Biochemist: How does a binder grip a surface where greasy side chains lie scattered among lysines? The target is tRNA(adenine(34)) deaminase from Riesia, and the starting design is a 79-residue minibinder.

Target sequence: MIIEQKPSKNQLKKDFFWMNKSLDLAKKSEILGEIPIGAVLIYQDNIVASSGNEVILRNDPSAHAEIIVIREGAKHFKNYRLKENLTIYVTIFPCIMCMGAIFQSRISRVVYGSENYKNNLSFFLFEKNNTNISMNYGHITVYGGILSRSCSSILKNFFKKRRNLIQPKKF

Starting design: QDYDYGDDDEDLEELEELAAMADDIYMEMYEKFMEAYNEAKEEGDEEAMEELEERYFKEMEEFAEEAMALMDELLAENQ

Computed backbone of the complex, before any changes:
Amino acid sequence: MIIEQKPSKNQLKKDFFWMNKSLDLAKKSEILGEIPIGAVLIYQDNIVASSGNEVILRNDPSAHAEIIVIREGAKHFKNYRLKENLTIYVTIFPCIMCMGAIFQSRISRVVYGSENYKNNLSFFLFEKNNTNISMNYGHITVYGGILSRSCSSILKNFFKKRRNLIQPKKF
Amino acid sequence: QDYDYGDDDEDLEELEELAAMADDIYMEMYEKFMEAYNEAKEEGDEEAMEELEERYFKEMEEFAEEAMALMDELLAENQ
Repeated sequence: MIIEQKPSKNQLKKDFFWMNKSLDLAKKSEILGEIPIGAVLIYQDNIVASSGNEVILRNDPSAHAEIIVIREGAKHFKNYRLKENLTIYVTIFPCIMCMGAIFQSRISRVVYGSENYKNNLSFFLFEKNNTNISMNYGHITVYGGILSRSCSSILKNFFKKRRNLIQPKKF
Repeated sequence: QDYDYGDDDEDLEELEELAAMADDIYMEMYEKFMEAYNEAKEEGDEEAMEELEERYFKEMEEFAEEAMALMDELLAENQ
């Protein structure tokens, strides 16, 4: 079950700080030719893992920033189950695959920048909490809109520059 | 639990507005950087590309620190 929840004032300041780090990773990924998405995994105000997308670098279509930080987080804790009270920061709302991984990993909070217009279905499906996926994994709190214009603009500019007239877009 | 975090909606709105102002500045910095970076790339000037990239990310970090300091000031005023 996804629950939208505004942060406290002190938590908003922290969310802004970590979203900045995620945005920097997205920009660095763009320079490397990757889809410009960045993610940071936080436990008790400390960074556990951070990454941009690496689908091209790894020749792995599932190597989204979220998947990488979940895997690195599991290595950090030496456990396939992550700790409770982890927050993942990501520059765009996670796609269906990444939301499933987040639920499976027991991450309790997602902070995101922009709604991905190409993945709006993923957001609405999980927000409604009417799916069997939500009922089986408990709940995740979400907060979005931090640096949303910058997060969205980077993606739009990336795909505009790489657009061929008929090339499909995937999220 | 009551979700009164001890903050007024107006105080949270001030912090959100500051984050939005920082967001606009980041967009302007990004656009200027990408224009210069793409121009250097078209010229094949790899040294300029590296210098622009290093300067851009350093400036981004400095602006983020300034925005954080302003948020700290707003938090102190509201306590």

Structural biologist: It has to cover the nonpolar patches while leaving the charges with partners or water. This one lays two helices against a mostly helical site. Every structure and outcome here is computed, with no experimental confirmation.

Biochemist: What would you expect A22G+Y30A to do to binding strength?

Structural biologist: Probably weaken it greatly, so the starting design stays. Binder A22 originally rests on target F16, while Y30 lies against target K27 and I154 and hydrogen-bonds to E30. The variant has no reliable predicted placement. Lost packing or a helix loosened by glycine could be responsible, but the mutations cannot be judged separately.

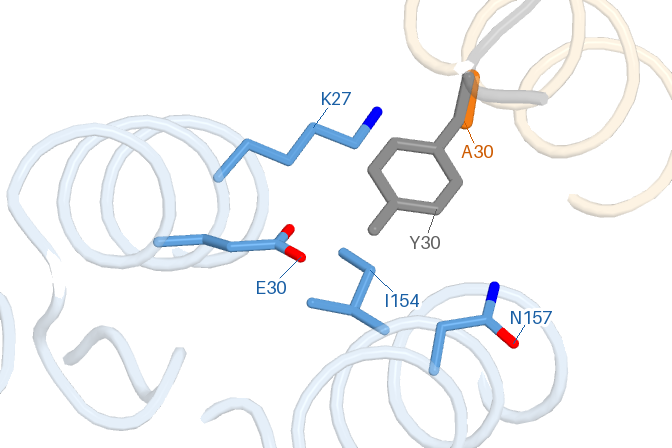
Y30A laid onto the earlier design's pose, with the old side chain gray, the new one orange and target K27, E30, I154 and N157 blue. Only one of the repeated predictions is pictured each time, with dashes for its possible hydrogen bonds; only those that persist from model to model count as bonds in the text.

Biochemist: Does Y30H weaken the predicted interaction?

Structural biologist: No, the modelled interaction tightens, making this the best design so far. Histidine keeps the hydrogen bond to target E30 and the contact with K27, but leaves I154, while binder Y37 gains contact with target I31. A smaller polar ring may let this stretch of helix settle more comfortably.

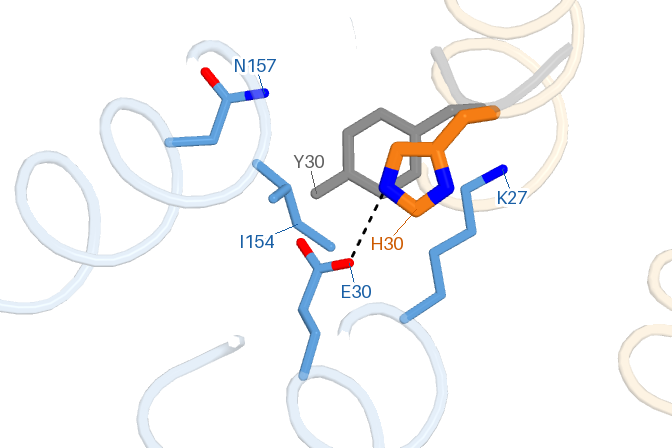
Y30H beside target K27, E30, I154 and N157.

Biochemist: Should E16Q+F57L+L75M make that design stick better?

Structural biologist: No, predicted binding is far worse, and the variant is dropped. Binder F57 spans target D24, K27, K28 and I31, whereas leucine reaches only K28 and I31. Q16 still hydrogen-bonds to target Y143, and M75 trades target K9 for N10. Losing the broad ring is a plausible cause, though contacts also shift elsewhere.

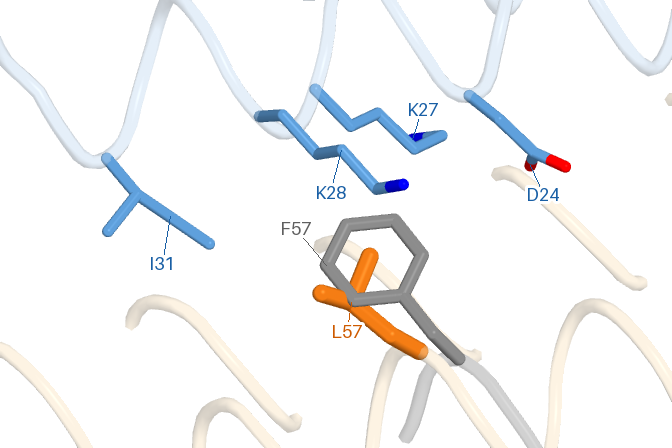
F57L beside target D24, K27, K28 and I31.

Biochemist: Does M27E+H30W+M71L give better predicted affinity than the best design so far?

Structural biologist: No, computed affinity is poorer, so none is kept. Binder E27 gains hydrogen bonds to target S150 and S153. W30 touches more of the target but loses the hydrogen bond to E30, and L71 holds target F16 while letting go of K13. Those losses may outweigh the added contacts.

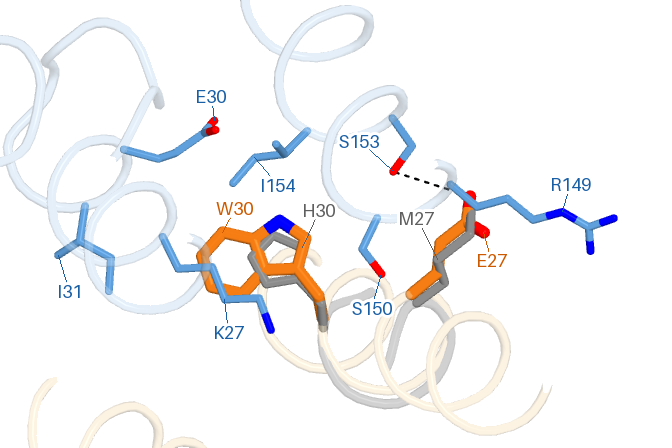
H30W and M27E among target K27, E30, I31, R149, S150, S153 and I154.

Biochemist: What do you expect from D72V+L75M?

Structural biologist: Probably much weaker binding, and the pair is discarded. Binder D72 forms a salt bridge with target K13, and L75 lies along target K9 and K13. Valine cannot pair with a charge, which may matter, but the variant's position is too uncertain to describe new contacts.

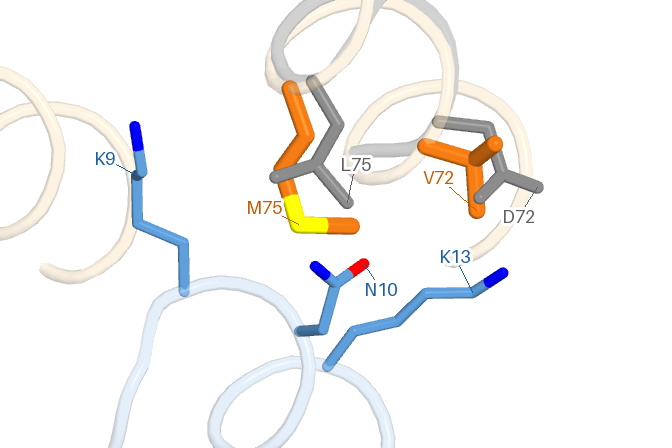
L75M and D72V laid onto the earlier design's pose, near target K9, N10 and K13.

Biochemist: Does L15M+E53I loosen the modelled interaction?

Structural biologist: No, it is predicted to tighten, and both mutations join Y30H. Binder position 15 stays on target L12 and shifts from K9 to K13. Position 53 still meets target I31, now with a nonpolar side chain that should suit it better than glutamate. Elsewhere, binder H30 picks up target I154 and binder Y26 leaves target F16. Either mutation could account for the gain.

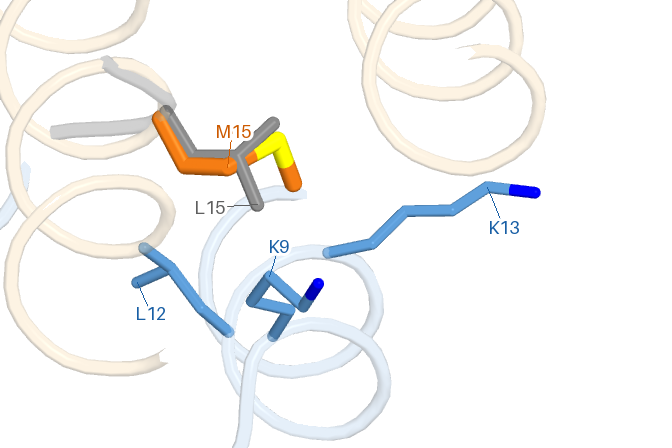
L15M beside target K9, L12 and K13.

Biochemist: Is Y26L+M60S+A64V expected to help the binder stick?

Structural biologist: Yes, predicted binding improves, and this becomes the best design so far. Binder L26 gives up tyrosine's hydrogen bond to target N20 and only grazes that area, while V64 now sits against N20. S60, like the methionine before it, hardly reaches the target. Binder E16 and M27 gain contact with target L12 and S153, respectively. Redistributing bulk may seat the helices better, though no single mutation can take the credit.

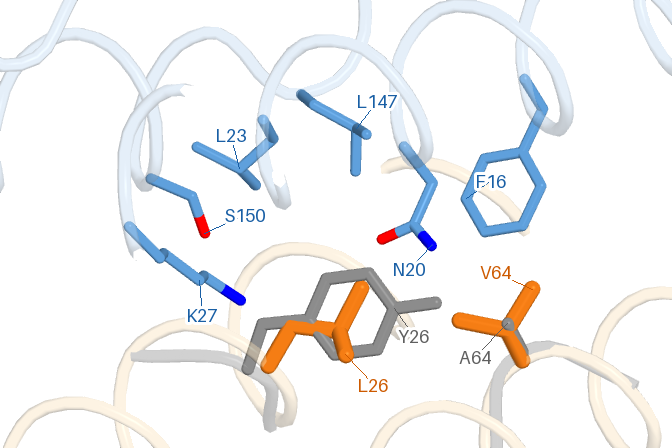
Y26L and A64V near target F16, N20, L23, K27, L147 and S150.

Biochemist: Does L12Y improve on that design's computed affinity?

Structural biologist: No, predicted affinity is about equal, so leucine stays. Leucine touches target K6 and L12, and tyrosine adds P7, S8 and K9, with a hydrogen bond to the P7 backbone. However, binder E16 loses its hold on target L12 and Y143, which may cancel the benefit.

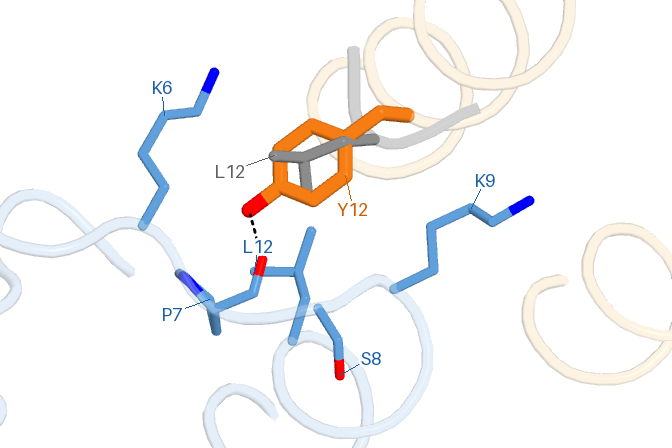
L12Y beside target K6, P7, S8, K9 and L12.

Biochemist: What should I53L+Y56H do to binding, if anything?

Structural biologist: Probably nothing, and neither is adopted. Binder L53 covers target I31 as isoleucine does. H56 loses tyrosine's hydrogen bond to target K27 and scarcely brushes it, while binder M34 gains contact with I31. That hydrogen bond seems dispensable, or its loss is offset.

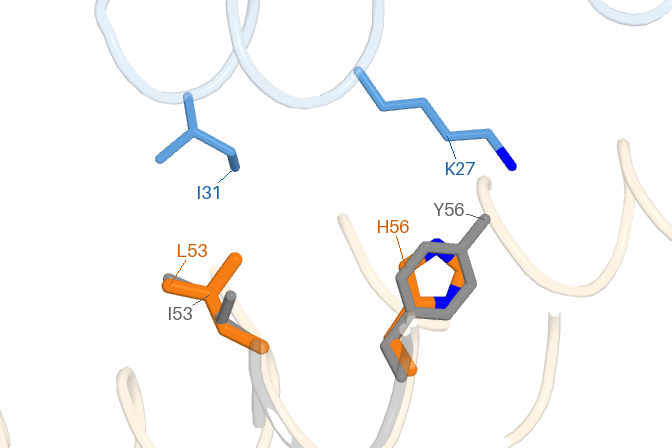
I53L and Y56H beside target K27 and I31.

Biochemist: Does A22L weaken the computed interaction?

Structural biologist: No, the prediction is essentially unaffected, and alanine stays. Either side chain meets target F16. With leucine, binder V64 and A67 lose contact with target N20 and F16, respectively, so the extra bulk may simply displace its neighbours.

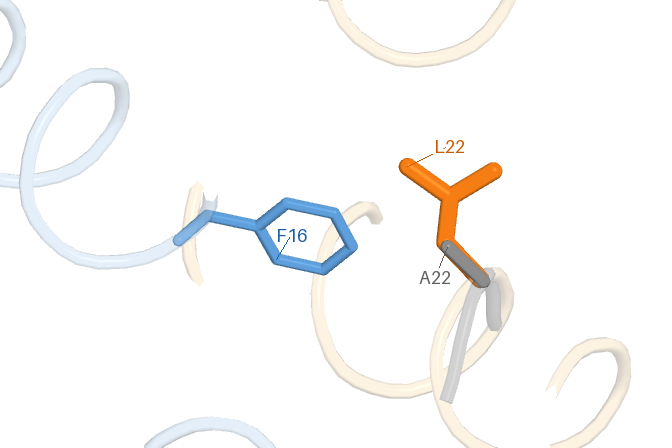
A22L beside target F16.

Biochemist: Would you expect D11E to make it stick better?

Structural biologist: No, modelled binding stays roughly where it is, so D11 remains. Both acids lie against target K9 and form a salt bridge with it. The flexible lysine presumably accommodates either length.

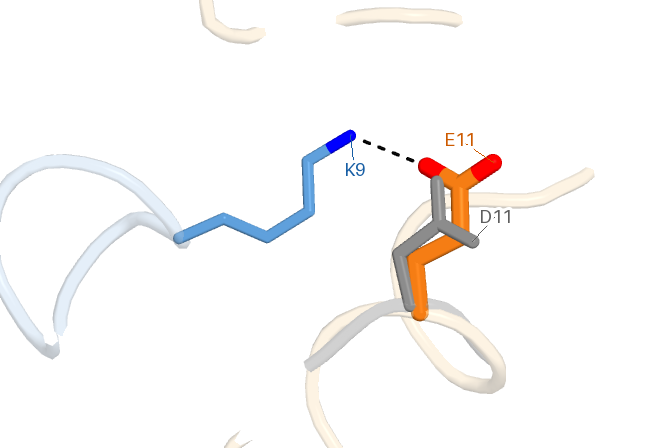
D11E beside target K9.

Biochemist: Does M15W+A22V+F57M beat the best design so far on predicted affinity?

Structural biologist: No, computed affinity is far poorer, and the variant is set aside. Binder M57 retains only target K28, abandoning D24, K27 and I31. W15 trades target K13 for F16, which V22 also touches, and nearby packing on target K9 and L12 thins. The missing ring at 57 is again a suspect, but so is the bulky tryptophan.

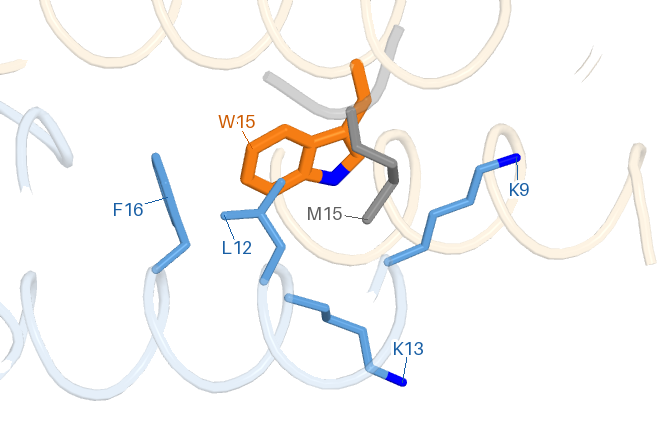
M15W beside target K9, L12, K13 and F16.

Biochemist: What is your expectation for E16M+Y56F+F57W?

Structural biologist: Probably no real change in binding, so these are not carried forward. Binder M16 stays on target L12 but loses the salt bridge to K6 and the hydrogen bond to Y143. F56 leans on target K27 without a hydrogen bond, and W57 covers target D24, K27 and K28, though not I31. Retained aromatic packing may suffice, perhaps helped by a new hydrogen bond from binder E31 to target S153.

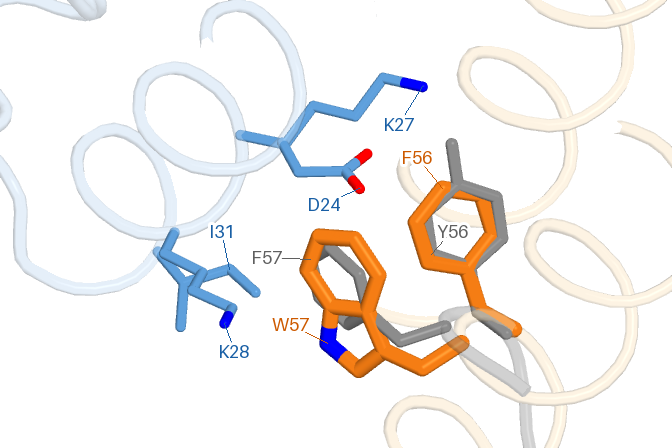
F57W and Y56F beside target D24, K27, K28 and I31.

Biochemist: Is D23L+F57Y predicted to weaken the interaction?

Structural biologist: Yes, the modelled interaction weakens sharply, and both are rejected. Binder D23 hydrogen-bonds to the backbone of target S148, R149 and S150 at the start of a helix, where an acid is typically welcome. Leucine cannot do that, and Y57 adds a hydroxyl to a well-packed ring. I suspect the lost aspartate, but no dependable complex emerges, and neither mutation appears alone.

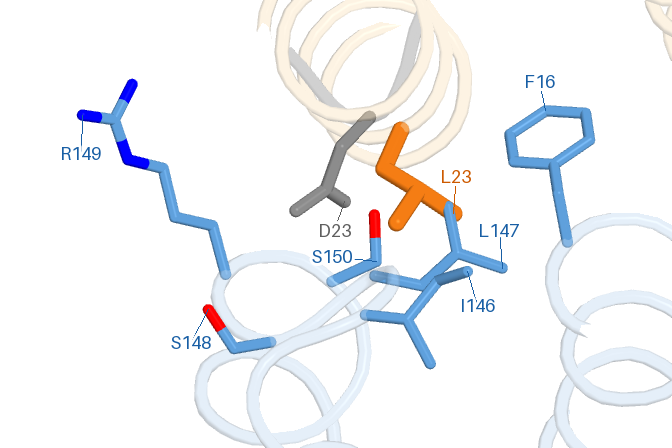
D23L laid onto the earlier design's pose, near target F16, I146, L147, S148, R149 and S150.

Biochemist: Should the binder stick better with M71E+D72E?

Structural biologist: No, predicted binding gets worse, so M71 and D72 stay. Binder E72 preserves the salt bridge to target K13, but E71 loses methionine's contact with target F16, and binder M15 slips off K13. A carboxylate is probably a poor neighbour for that aromatic ring.

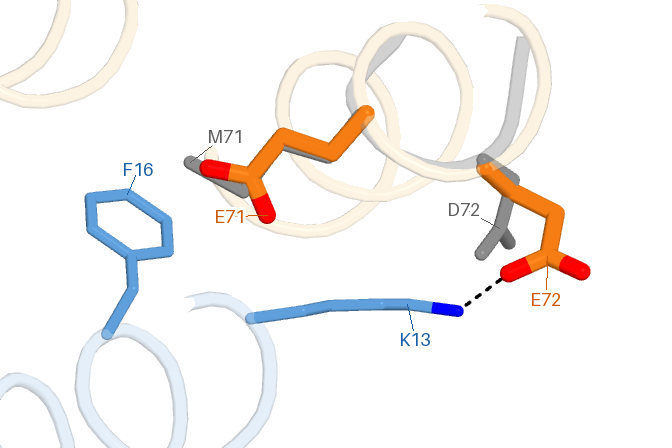
M71E and D72E beside target K13 and F16.

Biochemist: Does F33L+M68F+L75G give better modelled affinity?

Structural biologist: No, predicted affinity is much poorer, and none is retained. Binder L33 no longer reaches target I31, and F68 keeps target K13 and F17 but loses F16. G75 gives up leucine's packing against target K9 and N10 and may also destabilize its helix. Any of these could contribute.

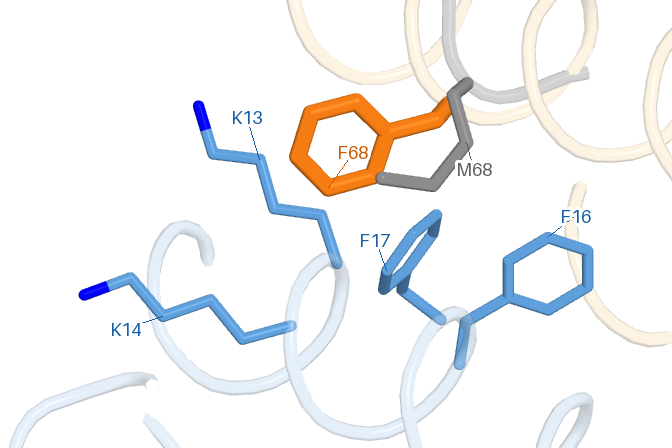
M68F beside target K13, K14, F16 and F17.

Biochemist: Which design comes out best overall?

Structural biologist: The one carrying L15M+Y26L+Y30H+E53I+M60S+A64V. It is predicted to bind far better than the start, and its interface is modelled with confidence.

Final design: QDYDYGDDDEDLEEMEELAAMADDILMEMHEKFMEAYNEAKEEGDEEAMEELIERYFKESEEFVEEAMALMDELLAENQ

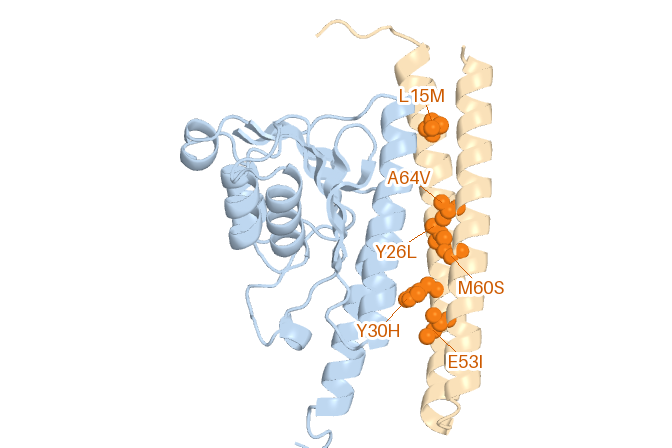
The whole final complex, with the target pale blue, the binder pale orange and side chains that differ from the start as orange spheres.

Biochemist: So what does this target want from a binder?

Structural biologist: The predictions favor nonpolar cover for target F16, from binder A19, A22, A67, M68 and M71, and for target I31, from binder F33, Y37, I53 and F57. Around those patches they favor acids: binder D23 at the backbone of target S148 to S150, and D11, D24 and D72 facing target K9, R149 and K13, respectively. Histidine at binder position 30, hydrogen-bonded to target E30, is the only gain traced to a single mutation. M15 with I53, and L26 with S60 and V64, are favored as groups.

Binder position 57 appears to suit phenylalanine or tryptophan. The predictions argue against removing that ring, making D23 or D72 nonpolar, putting a charge at 71, or placing glycine in the contacting helices, although each warning comes from combined mutations. Extra bulk at binder position 12 or 22 brings no predicted benefit on its own.